Interviewer: A tryptophan sits in a helix at the site in question, on the N-terminal SAM-like domain of a phage integrase from Halobacteria. The target sequence is: MPRELSEDPKDRLGVYKRLEEVPSRYRLNQHAAAYRDKDVWETFLEDHLFPQYSSDRYRQDTCRAGQLWKEHMADRGRHHALATPADVDQWCKSLLDRRNVRTVYNHYWVRLERFYSWLLARTDHPHVYQPFLMAAVEYDTAGRIWDAKVSSR

The binder is a nanobody, numbered sequentially along its chain, and it starts as: QVQLQESGGGLEQPGGSLRLSCATSGVNLSKNIMGWYRQAPGKQRELVATFLSGLGTDYADFVEGRFTISRDNAKNTVYLQMNGLRPEDTAVYYCHALVWDNRLSRAFYYWGQGTQVTVSS

The predicted pose of the binder on its target:
Amino acid sequence: MPRELSEDPKDRLGVYKRLEEVPSRYRLNQHAAAYRDKDVWETFLEDHLFPQYSSDRYRQDTCRAGQLWKEHMADRGRHHALATPADVDQWCKSLLDRRNVRTVYNHYWVRLERFYSWLLARTDHPHVYQPFLMAAVEYDTAGRIWDAKVSSR
Amino acid sequence: QVQLQESGGGLEQPGGSLRLSCATSGVNLSKNIMGWYRQAPGKQRELVATFLSGLGTDYADFVEGRFTISRDNAKNTVYLQMNGLRPEDTAVYYCHALVWDNRLSRAFYYWGQGTQVTVSS
């Protein structure tokens, strides 16, 4: 089947639409030890993202989003590559304290959703679900951020 | 262009065996995540077997050691060997690929048309 550009986040997810549907052996929390001290975000930037995008502004914006995400996840005691949908929703809430929905989507959500899409496609990572789109399905704040994407078309 | 085509389905008796094949093009079996899913009438599509990084090959709990996923990179083909078939294994079986698109920096899901497996008592 070809790619889908659906406005419904469920259509962009694989088999698992909600975290509770994911068998426990596939949940990311069990991989904490394997990920300790690994800068997975930096690998994504250097190996996959930045070779295709060279603008100084883009690099600065992307690094800022990644730094905020790493800090958010560290505060929650979880590696930045092993997030749950709840972690995503809380990040959206914190970003909205000082930013409008469109800014959160364009400058933060998109960049981290792309990171998790990359992880999902890697055979050297255990990812079988992606928490950003799951959060858009399950949570009000994350859903509002997703809706800003479709309303700006 | 990614294309996936399943074959090898059919009618079997409980305890029987089938070998499903998925012919692929536009996919690198060493780099792309590949798997088998199934969908019974009125049910959601569910994972059967997959190649996963860090876990090698993996299977849904209901497989209970009866199915084996394998691949032949030279023939661009993924297989599902199904032994000990049960009536509850009756479903359309789909080959699936998750393919990274470098230009878009995104992963996309691809599916074959499916092959019917029917197990009757």

What kind of evidence is there?

Designer: Every structure and outcome here comes from computation, not measurement. The starting design has no reliable placement on the target.

Interviewer: The first mutant has S53D in the binder's CDR2 and S105I in its CDR3. What happens?

Designer: Predicted binding is weaker, so the start remains the running best. Neither design docks convincingly, leaving no contacts to explain the difference.

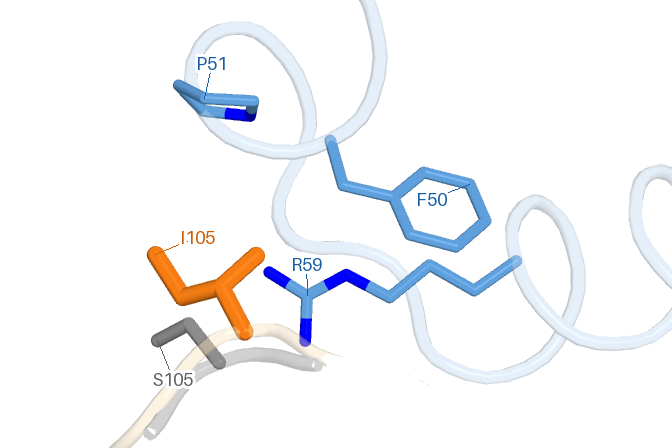
S105I near target F50, P51 and R59, with the old binder laid onto the new pose, the old side chain gray, the new one orange and target residues blue. These views use one predicted model apiece and draw its polar contacts as dashes; the text goes by what most predictions agree on, which may be fewer bonds.

Interviewer: What about D58T and Y59H, both in CDR2?

Designer: Predicted binding is about the same, and neither edit is kept. Removing a negative charge and shrinking an aromatic ring leaves the placement unresolved.

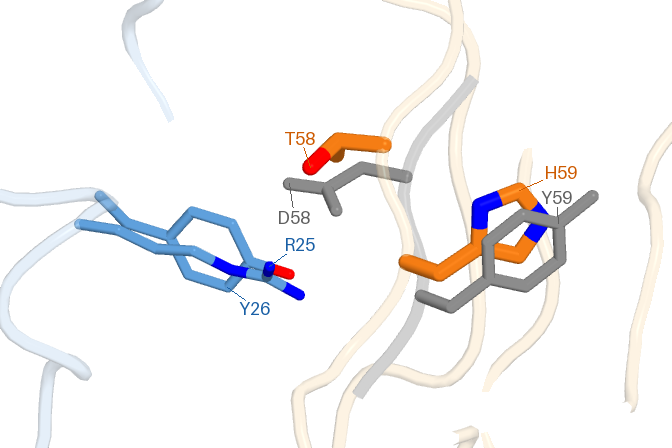
D58T and Y59H with target R25 and Y26.

Interviewer: And S53A with G54P, in the same loop?

Designer: This mutant is expected to be a stronger binder and becomes the running best. A defined pose appears, with binder A53 resting against target T123 and D124 and making a backbone-to-backbone hydrogen bond with T123. Binder P54 only grazes that threonine. Replacing flexible glycine with proline may steady the loop, but the edits arrive together, so neither gets sole credit.

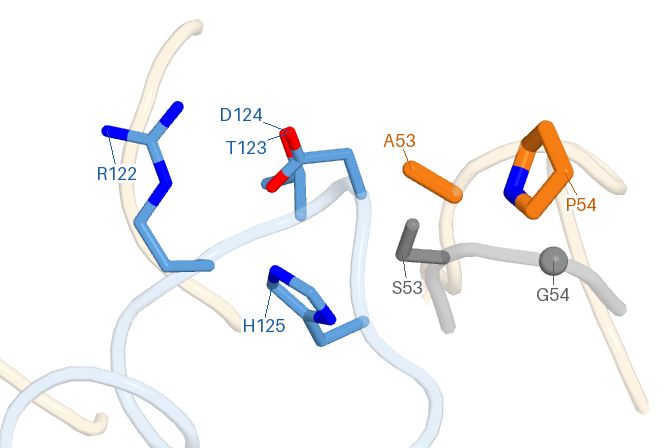
S53A and G54P with target R122, T123, D124 and H125.

Interviewer: How do W100S and R106N fare in CDR3?

Designer: Predicted binding is far weaker, and both are discarded. In the running best, binder W100 hydrogen-bonds to target H48 and lies against H48, W118 and A121. Binder R106 forms a salt bridge with target E113, although the target's positive R12 and R114 are close. The mutant has no dependable pose, plausibly because the shorter side chains give up both a broad aromatic surface and a charge pair.

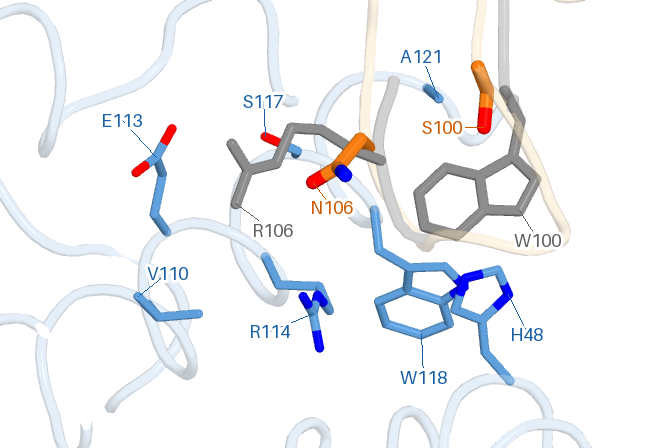
W100S and R106N with target H48, E113, R114, W118 and A121.

Interviewer: What does S105D do alone in CDR3?

Designer: It makes predicted binding stronger and joins the running best. Binder S105 hydrogen-bonds to target Q52 and touches R114. The aspartate instead contacts and hydrogen-bonds to target H48 and forms a salt bridge with R114, so its negative charge seems well matched. Elsewhere, binder K31 gains contact with target R122 and hydrogen bonds to the backbone of R122 and H125.

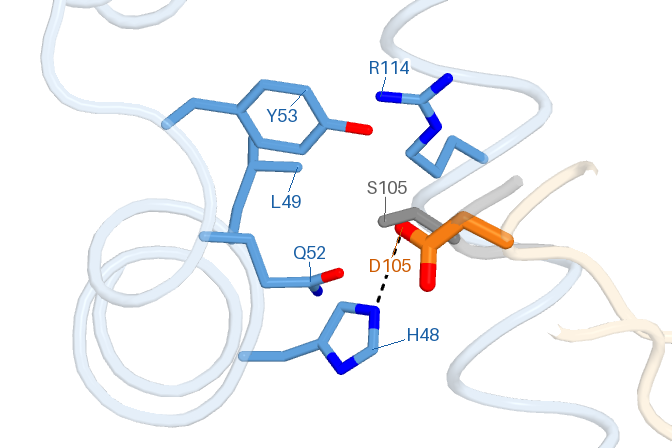
S105D with target H48, Q52 and R114.

Interviewer: How about S30T in CDR1 with D58G in CDR2?

Designer: That mutant is expected to be a much weaker binder, so it is dropped. Binder S30 has no consistent target contact, whereas D58 makes a salt bridge with target R25. Losing that bridge may be why the pose becomes uncertain, though the pair does not isolate it.

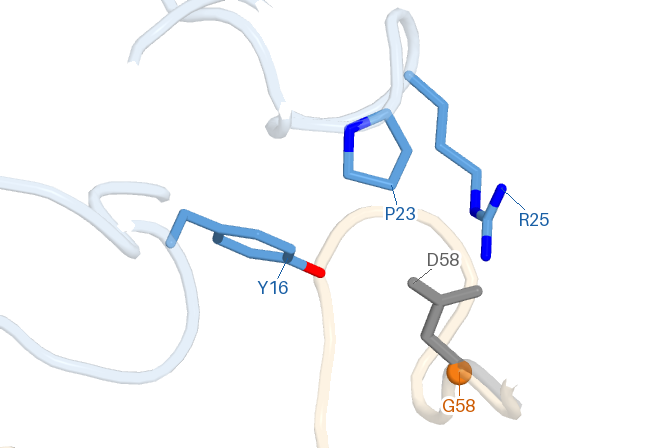
D58G near target Y16, P23 and R25, with the mutant laid onto the earlier design's pose.

Interviewer: What comes of L98I and R103V in CDR3?

Designer: Predicted binding is far weaker, and the running best stands. Binder L98 sits against target L120, and binder R103 pairs with the charge of target E4. The mutant cannot be placed reliably. Altered branching at the hydrophobic contact, the missing charge, or both could be responsible.

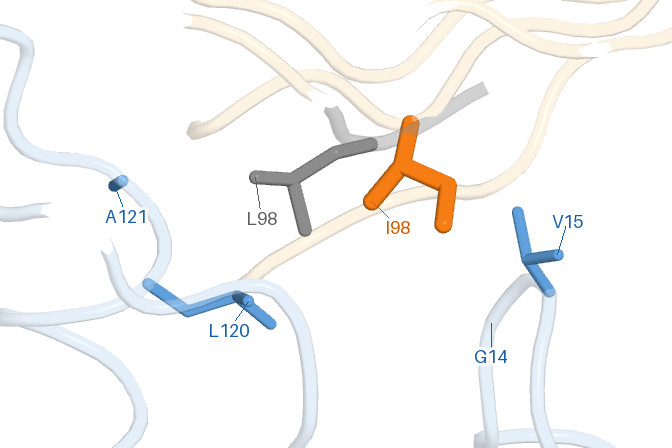
L98I with target G14, V15, L120 and A121.

Interviewer: And K31R in CDR1 with Y109W in CDR3?

Designer: Predicted binding is essentially unchanged, and the edits are not carried forward. Binder K31 lies along target L120 through T123 and hydrogen-bonds to the backbone of R122, H125 and H127. Arginine instead touches only target A121, bonding to its backbone. Binder W109 keeps the tyrosine's contacts with target L13 and G14 and adds V15. Binder T57 also gains a hydrogen bond from its backbone to target Y26, and binder F108 meets target L5. The gains and losses may cancel.

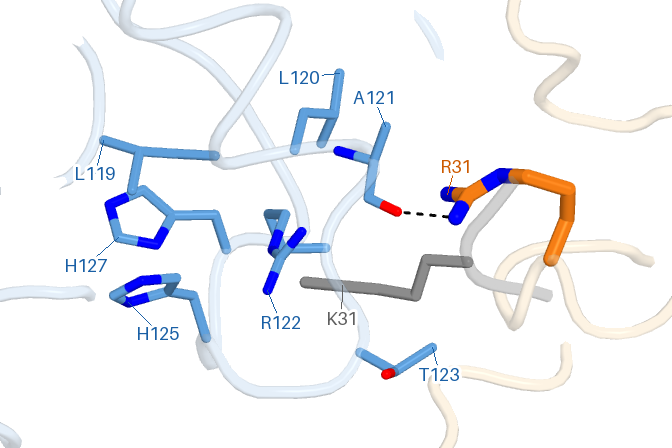
K31R with target L120, A121, R122, T123, H125 and H127.

Interviewer: What about L55M in CDR2 with L98Y in CDR3?

Designer: A far weaker binder is expected, and neither edit stays. Binder L55 nestles against target Y26 and P126, and binder L98 against target L120. With a longer, more flexible methionine and a bulkier tyrosine, no clear pose remains, suggesting that at least one spot is sensitive to shape.

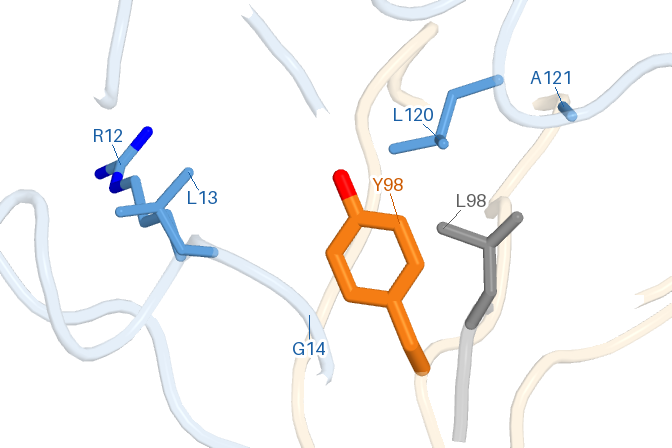
L98Y with target R12, L13, G14, L120 and A121.

Interviewer: What happens with R106I alone in CDR3?

Designer: Predicted binding is much weaker, so arginine stays. Binder R106 hydrogen-bonds to the backbone of target V110 and leans on R114 and S117. Isoleucine's side chain cannot make that bond, and the docking becomes unreliable. Arginine's reach and polar tip apparently outweigh any repulsion from target R114.

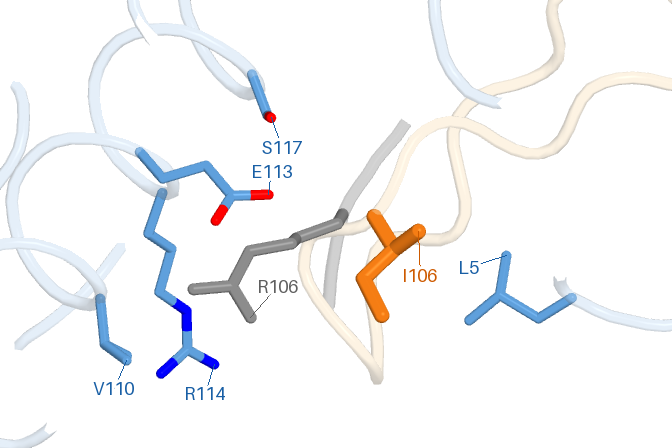
R106I with target V110, E113, R114 and S117.

Interviewer: And L98V with Y110R, also in CDR3?

Designer: This one is expected to be a weaker binder and is set aside. Valine still touches target L120, as leucine does, but binder Y110's hydrogen bond to target E4 disappears and the arginine finds no lasting partner. Either that loss or valine's smaller surface could account for the result.

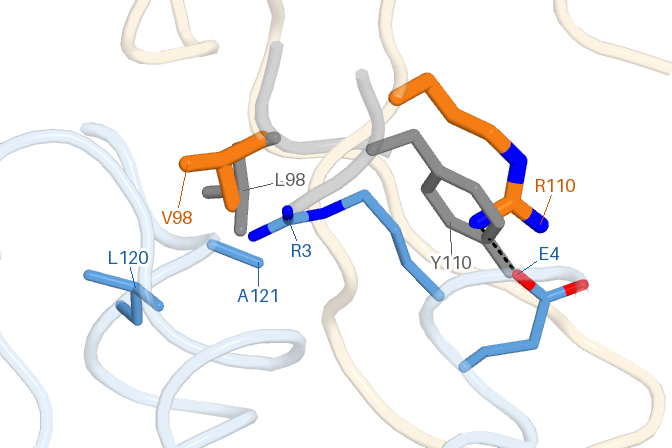
L98V and Y110R with target R3, E4, L120 and A121.

Interviewer: What does L55E do in CDR2?

Designer: It leaves predicted binding far weaker, so leucine is retained. The edit puts a charge where the binder meets the rings of target Y26 and P126, and the mutant has no trustworthy pose. Burying a carboxylate against that largely nonpolar surface is probably costly.

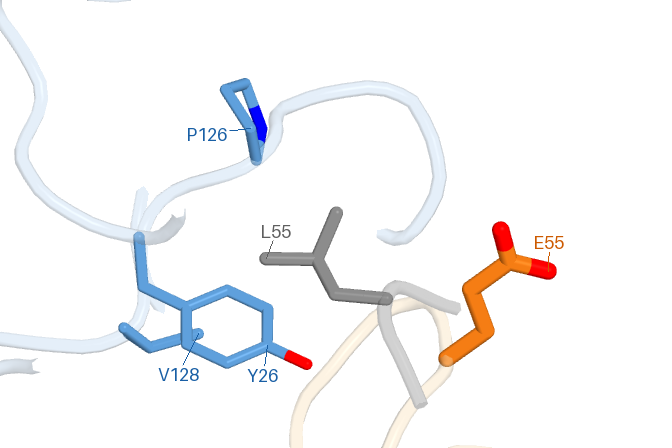
L55E with target Y26, P126 and V128.

Interviewer: How do N28T and N32K fare in CDR1?

Designer: Predicted binding is far stronger, and both enter the running best. Neither asparagine has a steady target contact, nor does the new T28. Binder K32, however, lies along target L120 through T123 and hydrogen-bonds to the backbone of L120, R122, H125 and H127. Lysine's positive tip suits the carbonyl oxygens exposed where a helix ends.

Binder K31 gives up its contacts with target R122 and H125, so K32 appears to take over that niche. Binder P54, L55 and R106 also gain contact with target H125, V128 and E113, respectively. The contacts point toward N32K, but no mutant separates it from N28T.

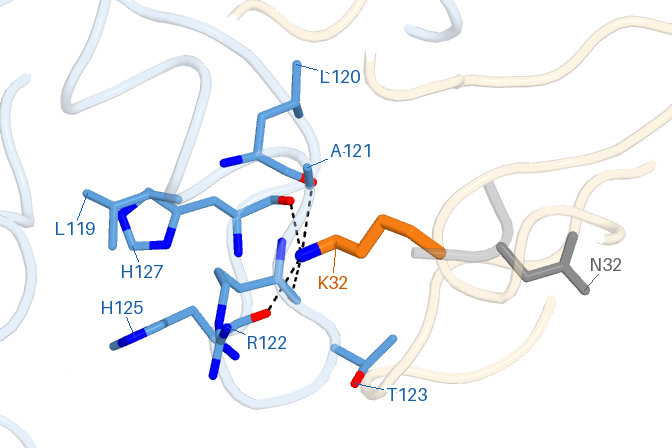
N32K with target L120, A121, R122, T123, H125 and H127.

Interviewer: What about P54Y in CDR2?

Designer: The mutant is expected to be a much weaker binder, and proline stays. Tyrosine keeps proline's contacts with target H125 and P126 and adds D124. Binder Y37 and Y109 newly reach target V15 and L120, but binder L55 loses target V128 and binder R106 no longer rests on target E113. The larger ring, or the loss of proline's rigidity, may shift the whole fit.

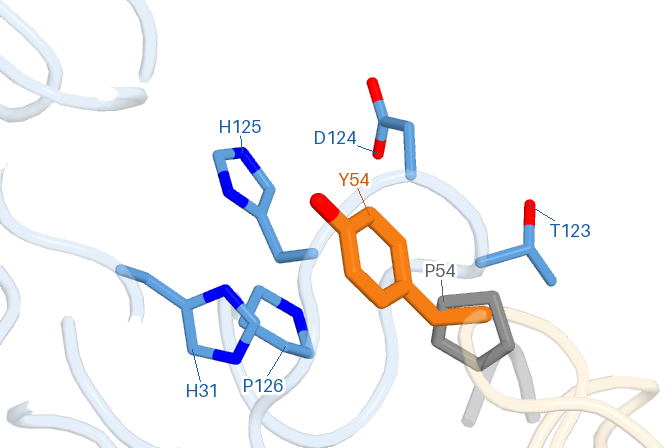
P54Y with target D124, H125 and P126.

Interviewer: And L55I in CDR2 with D105R in CDR3?

Designer: Predicted binding is weaker, leaving the running best unchanged. Isoleucine preserves leucine's contacts with target Y26, P126 and V128. Binder R105 touches target L49 and R114 and hydrogen-bonds to Q52 and the L49 backbone, but forfeits aspartate's bond to H48 and salt bridge with R114. Binder T57 gains a backbone hydrogen bond to target Y26, while binder R106 loses its packing against target E113. The charge reversal is the likelier cause, though it is not isolated.

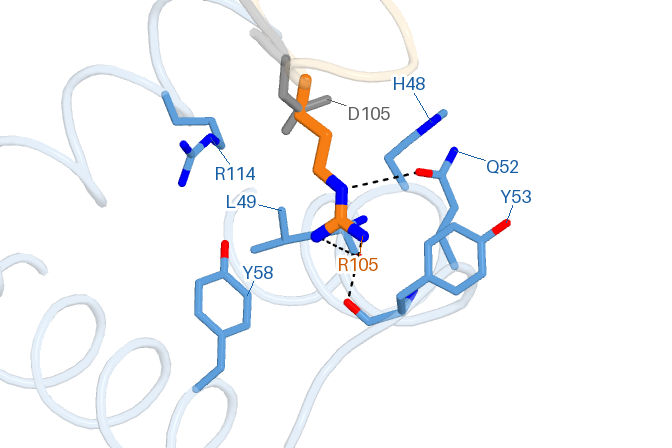
D105R with target H48, L49, Q52 and R114.

Interviewer: What comes of D58L in CDR2 with L104V in CDR3?

Designer: A far weaker binder is predicted, so neither is kept. Binder D58 now hydrogen-bonds to target Y16, whereas leucine merely brushes Y16 and R25. Binder L104's faint contact with target L5 fades with valine. Binder I33 and L55 both lose target V128, although binder Y37 gains target V15. Losing the aspartate's bond may loosen this side of the interface, but L104V could contribute.

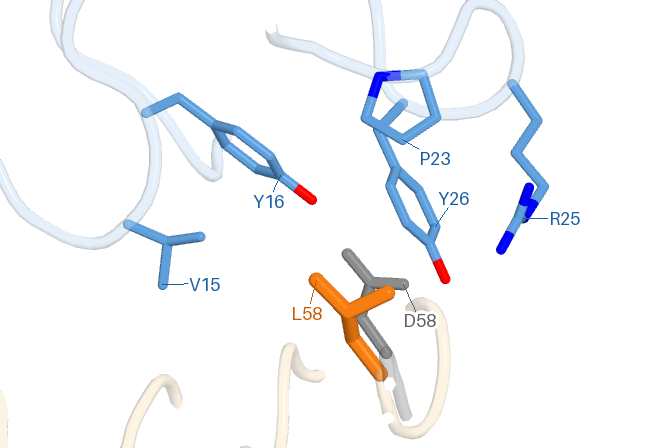
D58L with target Y16, R25 and Y26.

Interviewer: Which design is best overall?

Designer: The one carrying N28T, N32K, S53A, G54P and S105D. It is expected to be a far stronger binder than the start, and its interface is modelled with confidence. Its sequence is: QVQLQESGGGLEQPGGSLRLSCATSGVTLSKKIMGWYRQAPGKQRELVATFLAPLGTDYADFVEGRFTISRDNAKNTVYLQMNGLRPEDTAVYYCHALVWDNRLDRAFYYWGQGTQVTVSS

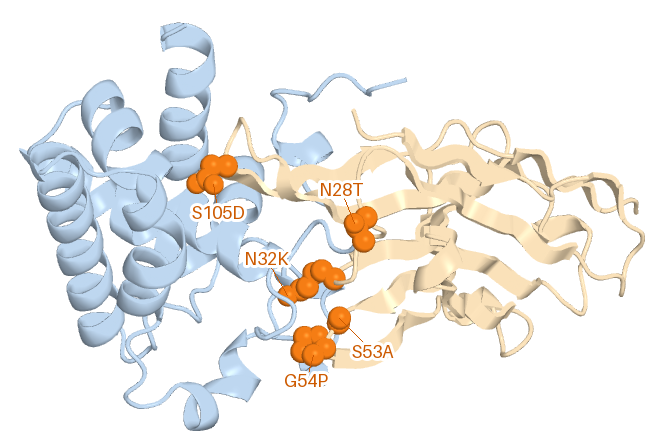
The final complex, with the target pale blue, the binder pale orange and side chains that differ from the start as orange spheres.

Interviewer: What does this target want from a binder?

Designer: The predictions favor a lysine at binder position 32, reaching the target backbone between L120 and H127. In CDR2 they favor alanine and proline at 53 and 54, leucine at 55 against target Y26, P126 and V128, and aspartate at 58 near target Y16. In CDR3 they favor leucine at 98 on target L120, tryptophan at 100 against target H48 and W118, and complementary charges, with binder D105 facing target R114 and binder R106 facing target E113.

The clearest things to avoid in the binder, each isolated by a single edit, are tyrosine at 54, glutamate at 55 and isoleucine at 106. Paired edits also argue, less directly, against a positive charge at 105 and against replacing D58, L98 or W100.